The binder covers a surface of the preprotein translocase subunit SecB formed by an exposed strand, a neighboring helix and a loop near the end of the chain. It is a 65-residue minibinder that pairs its third strand with the target strand and rests its second helix against the target helix and loop. All structures and binding effects described here are predictions from scoring modelled interfaces, not measurements.

Target sequence: MKEKFKELLGLLQLADIRFMESHEAVVFYPEELEKGEQAEVKTGQAFANEDPAVNNGNLLFRIKYEINFAVRGKDYFKTQYVIAVIFTTSDLEKSLELLKDEKLKEVFIRQQLNRTLWTVLRGTVLDAFNRHSLKPLPLPWLM

Starting binder, the initial working design: SLEEELEGLDPFFRELVEAALRSLGDPDAKVEIRHYEKDGQPYSSVRIEDSEGNILVLTNHSEMN

This is the structural model for those sequences.
Amino acid sequence: MKEKFKELLGLLQLADIRFMESHEAVVFYPEELEKGEQAEVKTGQAFANEDPAVNNGNLLFRIKYEINFAVRGKDYFKTQYVIAVIFTTSDLEKSLELLKDEKLKEVFIRQQLNRTLWTVLRGTVLDAFNRHSLKPLPLPWLM
Amino acid sequence: SLEEELEGLDPFFRELVEAALRSLGDPDAKVEIRHYEKDGQPYSSVRIEDSEGNILVLTNHSEMN
């Protein structure tokens, strides 16, 4: 695992992160929360089982994120994003062989992408609140 | 410990929780982590209450199809 991971790191470089689909829907405009009331952020993600796809010699992974916001137990803003993550490779055939190991593939994607995708999604969601005239939650994550 | 409890979370969800805690910057914040099932699907939730009484619940649900 450690040796294969290092070999894979030497072959792949992150080239791009693209939003392929963006879906944002306001269910209702909530009134301000009172002290003691809670806000909720519900998240989920899924990877495509057939990843990676090959596109012009590059590797493409597709990730679907769902991020929903609720107050008083009721969803008021629902978002879904499909994101393509694209890597260049110095050796396509070797990269594909290494990525047949599903455990290695998962570790590589998560380690390469955890901080970067989170930062992009946080910014995207903050912009979506603004575009939909939603008031920020009183908590630091969306402030 | 909180660090040990956070290690048990899905890695992407852990990044969300850690980002929220870093942005909050409140060492007195109360953090509660729970694992449960709903309709046979596993969930994790993290409840954060800051020293001012604001409450944020972060929930990670089963993979989307």
């Amino acid at each position: 695992m450690k040796e294969k991971f290092k070999e894979l790191l030497g072959l792949l470089q992150l080239a791009d992160i693209r939003f392929m689909e963006s879906h944002e829907a306001v269910v209702f405009y909530p009134e301000e929360l009172e002290k003691g009331e809670q806000a909720e952020v519900k998240t989920g993600q899924a990877f495509a089982n057939e990843d990676p796809a090959v596109n012009n010699g590059n590797l493409l992974f597709r990730i679907k994120y769902e991020i929903n916001f609720a107050v008083r137990g009721k969803d008021y803003f629902k978002t879904q994003y499909v994101i393509a993550v694209i890597f260049t490779t110095s050796d396509l055939e070797k990269s594909l062989e290494l990525l047949k190991d599903e455990k290695l593939k998962e570790v590589f994607i998560r380690q390469q992408l955890n901080r970067t995708l989170w930062t992009v999604l946080r910014g995207t969601v903050l912009d979506a609140f603004n575009r939909h005239s939603l008031k920020p939650l009183p908590l630091p994550w969306l402030m | 410990s909180l660090e040990e409890e956070l290690e048990g979370l899905d890695p992407f969800f852990r990044e969300l929780v850690e980002a929220a805690l870093r942005s909050l910057g409140d060492p007195d914040a109360k953090v509660e982590i729970r694992h449960y099932e709903k309709d046979g699907q596993p969930y994790s939730s993290v409840r954060i209450e800051d020293s001012e009484g604001n409450i944020l619940v972060l929930t990670n649900h089963s993979e989307m199809n």

## Design 1: positions 19 and 24

Changing alanine 19 to leucine and leucine 24 to arginine is predicted to be neutral. In the binder helix, Leu19 lies against target Trp118 as alanine does, while position 24 trades target Pro140 for Trp141. Binder Phe12 also reaches Trp118, but these shifts bring no net advantage, and neither change is kept.

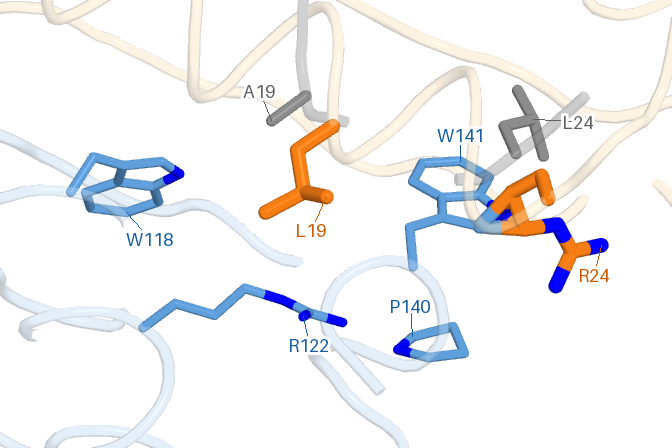
Alanine 19 to leucine and leucine 24 to arginine, with old side chains gray, new ones orange, and target Trp118, Pro140 and Trp141 blue. The close-ups each come from a single predicted structure, whose polar contacts are dashed; the text goes by what most predictions agree on, which may be fewer bonds.

## Design 2: position 61

Histidine 61 to tyrosine comes out ahead in the prediction and enters the working design. This strand position gives up its hydrogen bonds with target Thr43, which tyrosine only grazes. Contacts gained elsewhere may compensate: binder Phe12, Leu16 and Asn54 now meet target Trp118, Thr43 and Pro138, respectively.

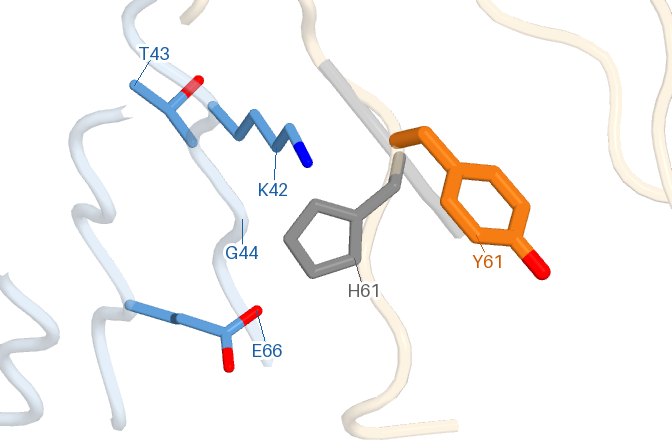
Histidine 61 to tyrosine, near target Lys42, Thr43, Gly44 and Glu66.

## Design 3: position 64

Predicted affinity is lower after changing methionine 64 to threonine. From the binder's terminal loop, methionine spreads across target Gly44, Gln45, Ala46, Lys64 and Glu66, whereas threonine only brushes the last two. The branched side chain is probably too short to span this patch, so Met64 stays.

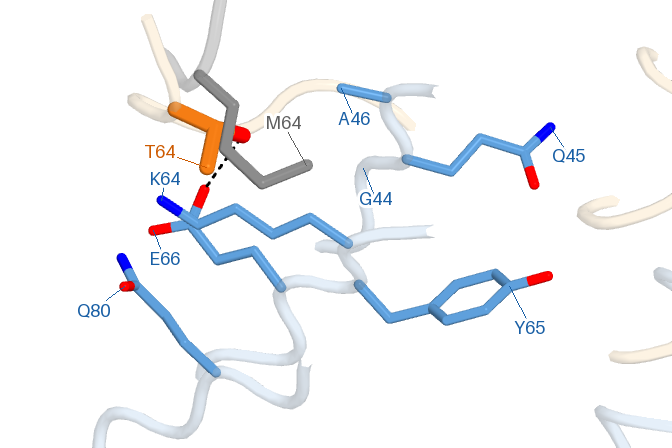
Methionine 64 to threonine, beside target Gly44, Gln45, Ala46, Lys64 and Glu66.

## Design 4: position 59

Threonine 59 to serine leaves predicted affinity about the same. Both residues form the same backbone hydrogen bonds with target Val41 and Thr43, suggesting that strand pairing matters more here than threonine's methyl group. The working design keeps threonine.

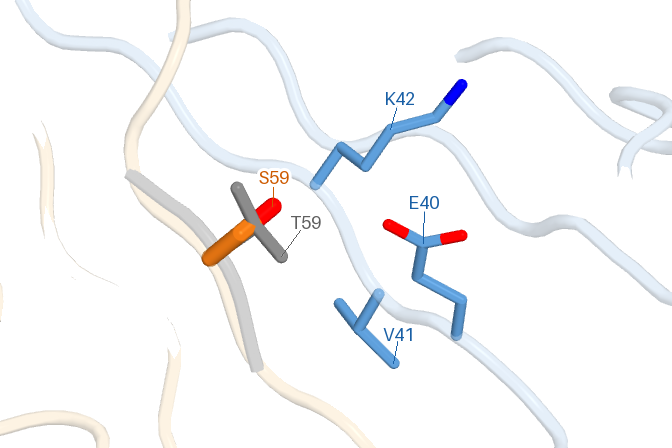
Threonine 59 to serine, alongside target Glu40, Val41 and Lys42.

## Design 5: positions 57 and 63

Together, valine 57 to isoleucine and glutamate 63 to phenylalanine come out level in the prediction. Ile57 preserves valine's strand pairing and its contact with target Gln38 and Glu40. In the binder loop, Glu63 hardly reaches target Glu66, while Phe63 covers the patch around target Gln45 and bonds to its backbone. Losses elsewhere, including binder Leu16 against target Thr43, may offset this, and neither change is adopted.

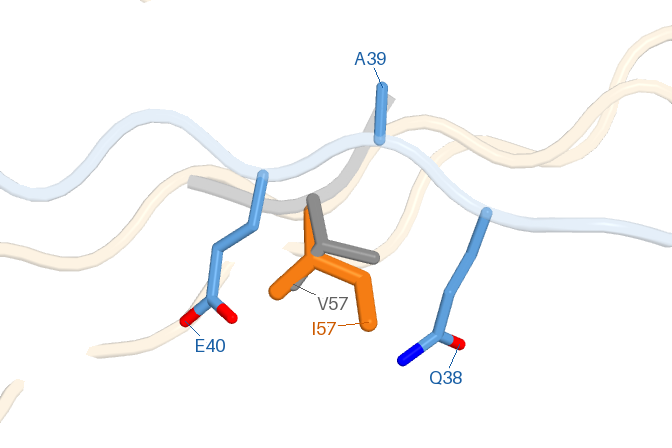
Valine 57 to isoleucine, next to target Gln38, Ala39 and Glu40.

## Design 6: position 64

Methionine 64 to proline is predicted to be deleterious. Proline makes no lasting contact with the target, giving up methionine's hold on the patch around target Gln45 and Glu66. As with threonine, the likely problem is insufficient reach, and methionine is retained.

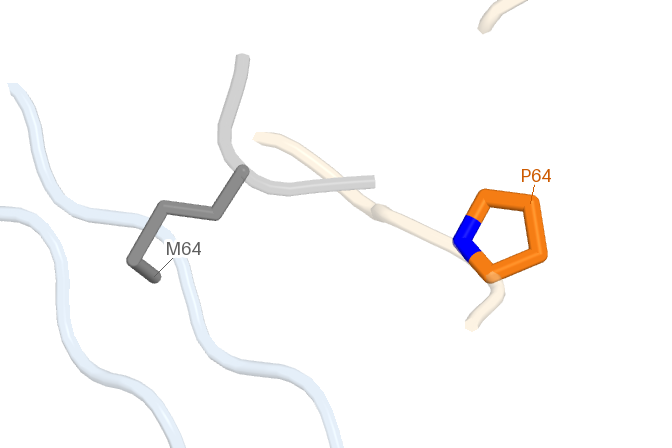
Methionine 64 to proline, with the old binder laid onto the new pose.

## Design 7: position 61

Changing tyrosine 61 to asparagine is superior by the score and is carried forward. Where tyrosine only skims target Thr43, asparagine pairs its backbone with both Thr43 and Gln45. Binder Asn60 also gains a hydrogen bond to Thr43. The benefit plausibly comes from longer strand pairing, since the new bonds at position 61 involve only the main chain.

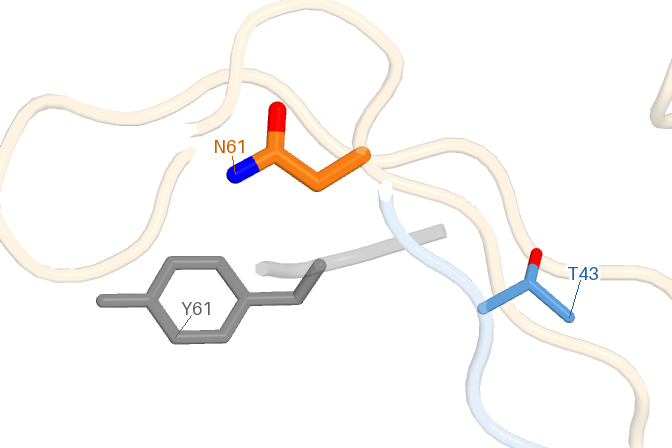
Tyrosine 61 to asparagine, beside target Thr43.

## Design 8: position 62

Serine 62 to histidine falls far behind in the prediction and is dropped. Serine, just past the binder strand, has a backbone hydrogen bond with target Arg110, which histidine scarcely contacts. Binder Asn60 also loses its bonds to target Thr43 and Gln45, and binder Asn61 its pairing with Gln45. The larger residue appears to unsettle the end of the strand.

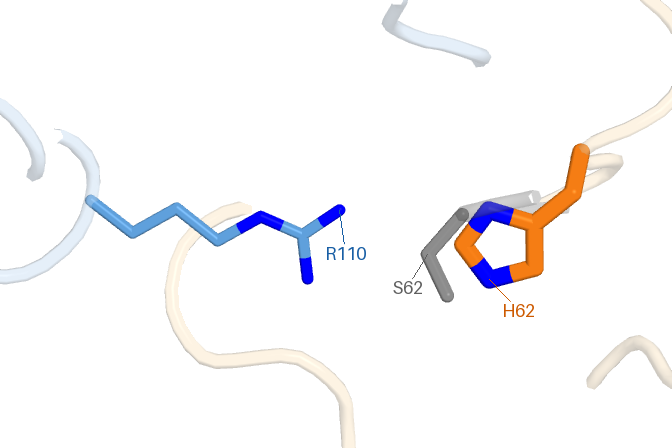
Serine 62 to histidine near target Arg110, with the old binder superimposed on the new pose.

## Design 9: positions 15 and 60

Predicted affinity is higher with glutamate 15 to arginine and asparagine 60 to histidine, and both join the working design. On the binder helix, Arg15 keeps contact with target Asn114, Arg115 and Trp118 and adds a hydrogen bond to Asn114, although it brings a like charge near Arg115. On the binder strand, His60 preserves the hydrogen bonds to target Thr43 and Gln45 and also rests against Gln45. Binder Asp10 gains a bond to Gln45 too. Either change, or both, could supply the benefit.

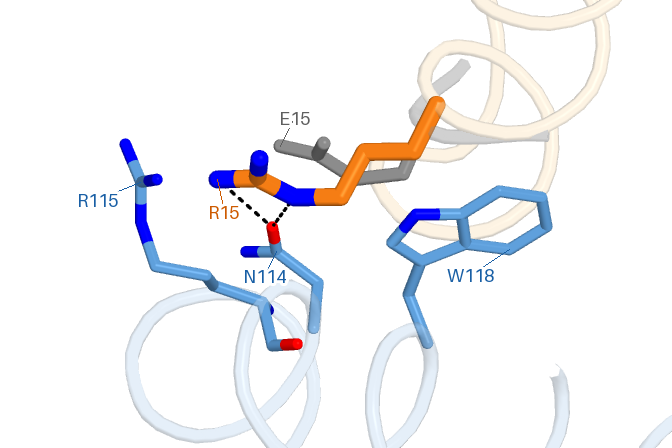
Glutamate 15 to arginine, facing target Asn114, Arg115 and Trp118.

## Design 10: positions 10 and 12

Aspartate 10 to phenylalanine with phenylalanine 12 to methionine is predicted to be strongly deleterious. In the binder loop, Phe10 touches target Gln45 and Arg110 but cannot reproduce aspartate's hydrogen bond and salt bridge with them. In the helix, Met12 retains target Tyr65, Leu117 and Leu121 and gains a backbone bond with Asn114, but loses Trp118. The missing charge pair and aromatic contact may both matter, and the changes are discarded.

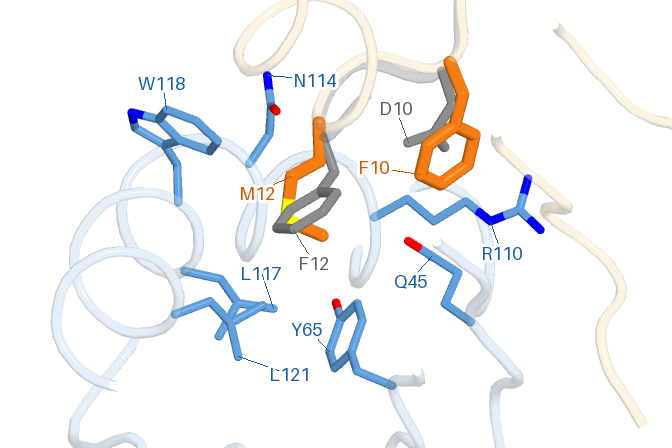
Aspartate 10 to phenylalanine and phenylalanine 12 to methionine, among target Gln45, Tyr65, Arg110 and Trp118.

## Design 11: positions 60 and 61

Combining histidine 60 to asparagine with asparagine 61 to tyrosine is far inferior by the score. Binder position 60 loses its hydrogen bonds to target Thr43 and Gln45, and position 61 pairs only with Thr43. Restoring these earlier residues together seems to loosen the strand's hold around Gln45, so the working design stands.

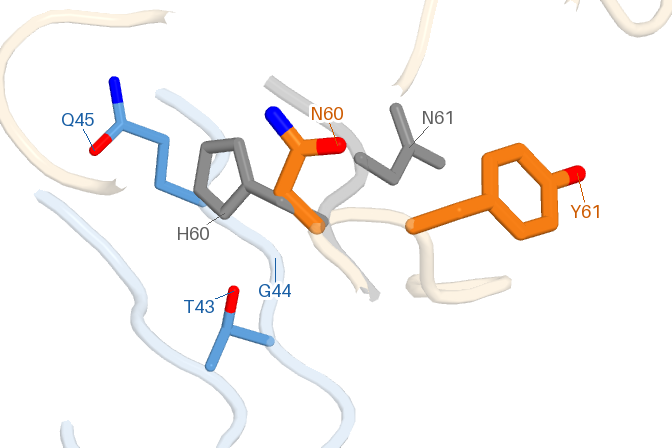
Histidine 60 to asparagine and asparagine 61 to tyrosine, along target Thr43, Gly44 and Gln45.

## Design 12: position 62

Serine 62 to valine lowers predicted affinity. Valine lies against target Gln45, Phe47 and Arg110 but lacks serine's backbone bond with Arg110. Hydrogen bonds from binder Asp10 to target Gln45 and from binder Arg15 to target Asn114 also disappear. Added packing apparently does not repay these polar losses, and serine remains.

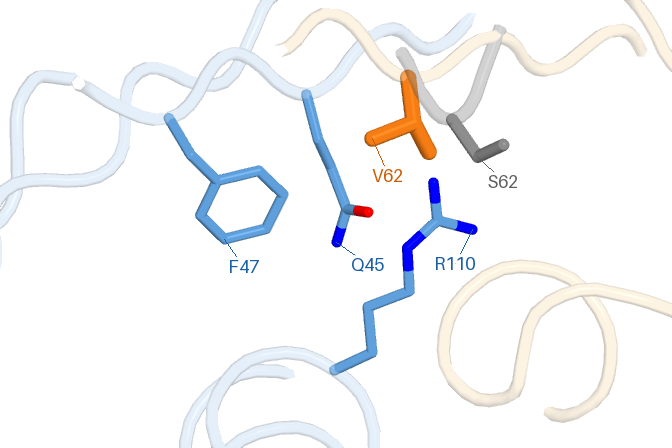
Serine 62 to valine, near target Gln45, Phe47 and Arg110.

## Design 13: position 60

With histidine 60 to leucine, the design comes out behind in the prediction. Leucine sits against target Thr43 and Gln45, but its hydrocarbon side chain cannot hydrogen-bond to them as histidine does. This suggests that the site rewards polar partners beyond simple filling of space. Histidine is kept.

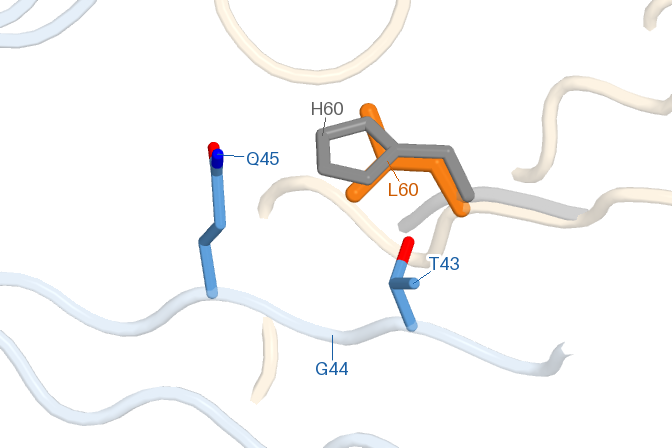
Histidine 60 to leucine, opposite target Thr43, Gly44 and Gln45.

## Design 14: position 61

Asparagine 61 to histidine is inferior by the score and is not adopted. Backbone pairing with target Thr43 and Gln45 survives, and histidine adds contact with Gly44, so the local contacts do not explain the result. The cost may lie elsewhere, as binder Asp10 loses its bond to target Gln45, and binder Phe12 and Arg15 lose packing against target Leu117 and Asn114, respectively.

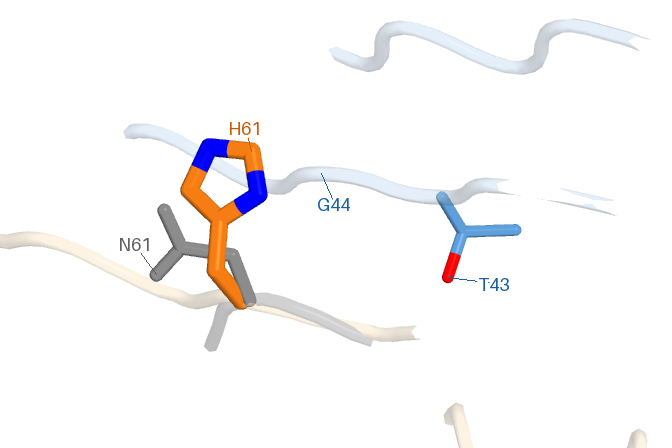
Asparagine 61 to histidine, next to target Thr43 and Gly44.

## Design 15: position 16

Predicted affinity is much lower when the change is leucine 16 to lysine. Leucine on the binder helix rests against target Trp118, and lysine extends that contact to target Val41 and Met143. Placing a charge among these nonpolar groups probably costs hydration without supplying a counter-charge. Binder Asp10 also loses its bond to target Gln45, and leucine stays.

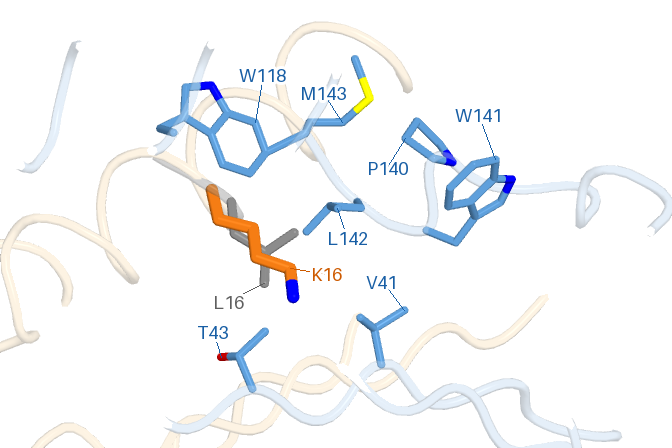
Leucine 16 to lysine, among target Val41, Trp118, Trp141 and Met143.

## Design 16: position 61

Asparagine 61 to leucine is predicted to be deleterious, so asparagine is retained. The backbone bonds to target Thr43 and Gln45 are unchanged. As with histidine here, binder Phe12 and Arg15 lose packing against target Leu117 and Asn114, which hints at an indirect effect on how the helix sits.

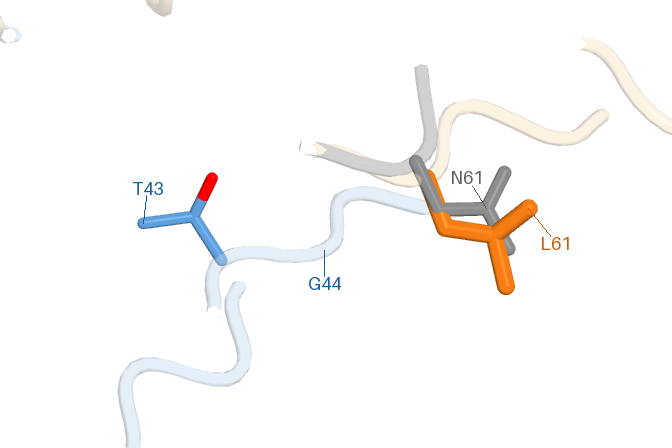
Asparagine 61 to leucine, beside target Thr43 and Gly44.

## Design 17: positions 10 and 15

Changing aspartate 10 to proline and arginine 15 to proline puts the design far behind in the prediction. Binder position 10 loses its links to target Gln45 and Arg110, while position 15 loses target Asn114 and Arg115 and keeps only Trp118. Proline lacks a backbone amide hydrogen and may also distort the helix. The individual effects cannot be separated, and neither change is kept.

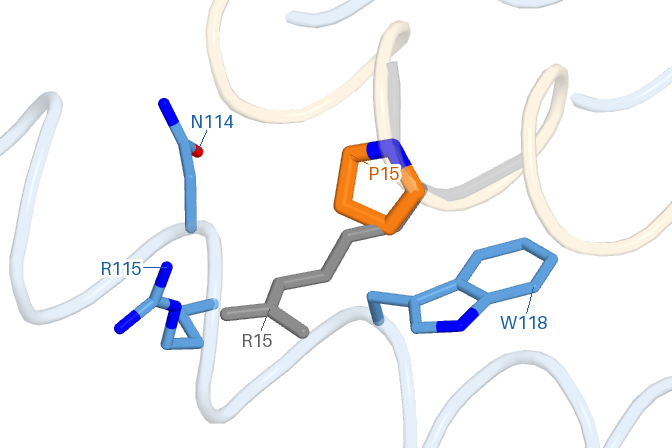
Arginine 15 to proline, facing target Asn114, Arg115 and Trp118.

## Design 18: positions 12 and 57

Phenylalanine 12 to tyrosine together with valine 57 to tyrosine is far inferior by the score, and both are set aside. Binder Tyr12 keeps target Tyr65, Trp118 and Leu121 but exchanges Leu117 for Thr43 and Asn114, while binder Pro11 and Arg15 lose contact with Asn114. Binder Tyr57 makes the same strand contacts as valine. A hydroxyl may fit poorly in the largely nonpolar site at position 12, though a cost at position 57 cannot be excluded.

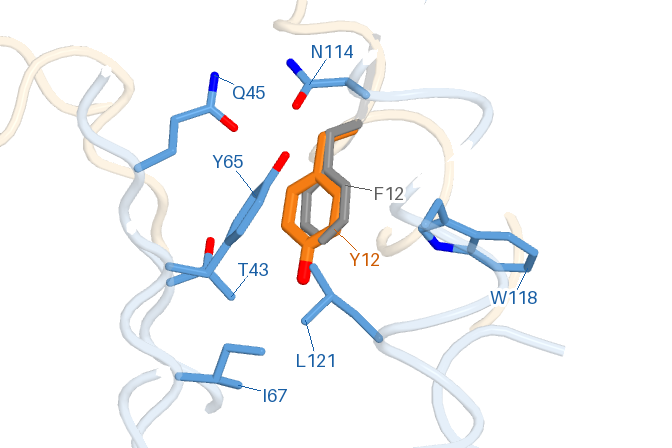
Phenylalanine 12 to tyrosine, among target Thr43, Tyr65, Asn114, Trp118 and Leu121.

## The resulting binder

The best design overall is design 9, which is far superior to the start by the score and has a confidently predicted interface. Its net changes are glutamate 15 to arginine, asparagine 60 to histidine and histidine 61 to asparagine.

Final sequence: SLEEELEGLDPFFRRLVEAALRSLGDPDAKVEIRHYEKDGQPYSSVRIEDSEGNILVLTHNSEMN

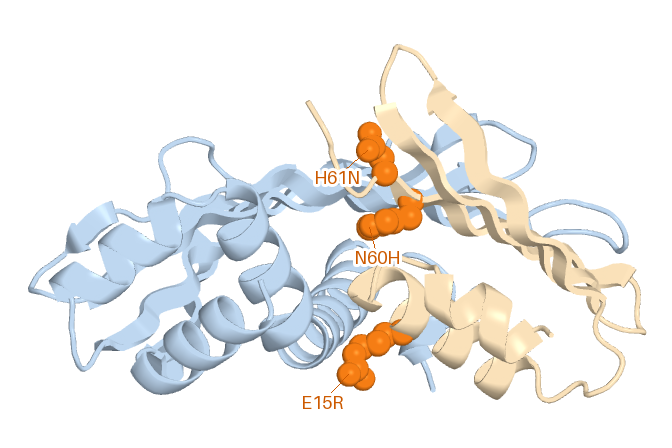
The final complex, with the target pale blue, the binder pale orange and side chains that differ from the start as orange spheres.

The predictions favor a binder strand that pairs with the target from Ala39 through Gln45, using the backbone at binder positions 55, 57, 59 and 61. Conservative changes at 57 and 59 appear to be tolerated, but the end of the strand is more selective. Position 60 favors a polar side chain such as histidine that can bond to target Thr43 and Gln45. At 61, asparagine is preferred to tyrosine, histidine and leucine, for reasons the contacts only partly explain. In the following loop, the predictions favor a small serine at 62 beside target Arg110 and a long, flexible methionine at 64.

On the helical side, they favor aspartate at binder position 10 to pair with target Arg110, phenylalanine at 12 among target Tyr65, Leu117, Trp118 and Leu121, and nonpolar leucine at 16 against Trp118. Arginine at binder position 15 bonds to target Asn114, though its predicted benefit is seen only together with His60.

The changes to avoid, by these predictions, are lysine at 16, leucine at 60, larger residues at 62 and short ones at 64, along with the paired changes that remove binder Asp10 or Phe12. Extra contact alone is a poor guide on this surface, particularly when it displaces hydrogen bonds around target Gln45 and Arg110.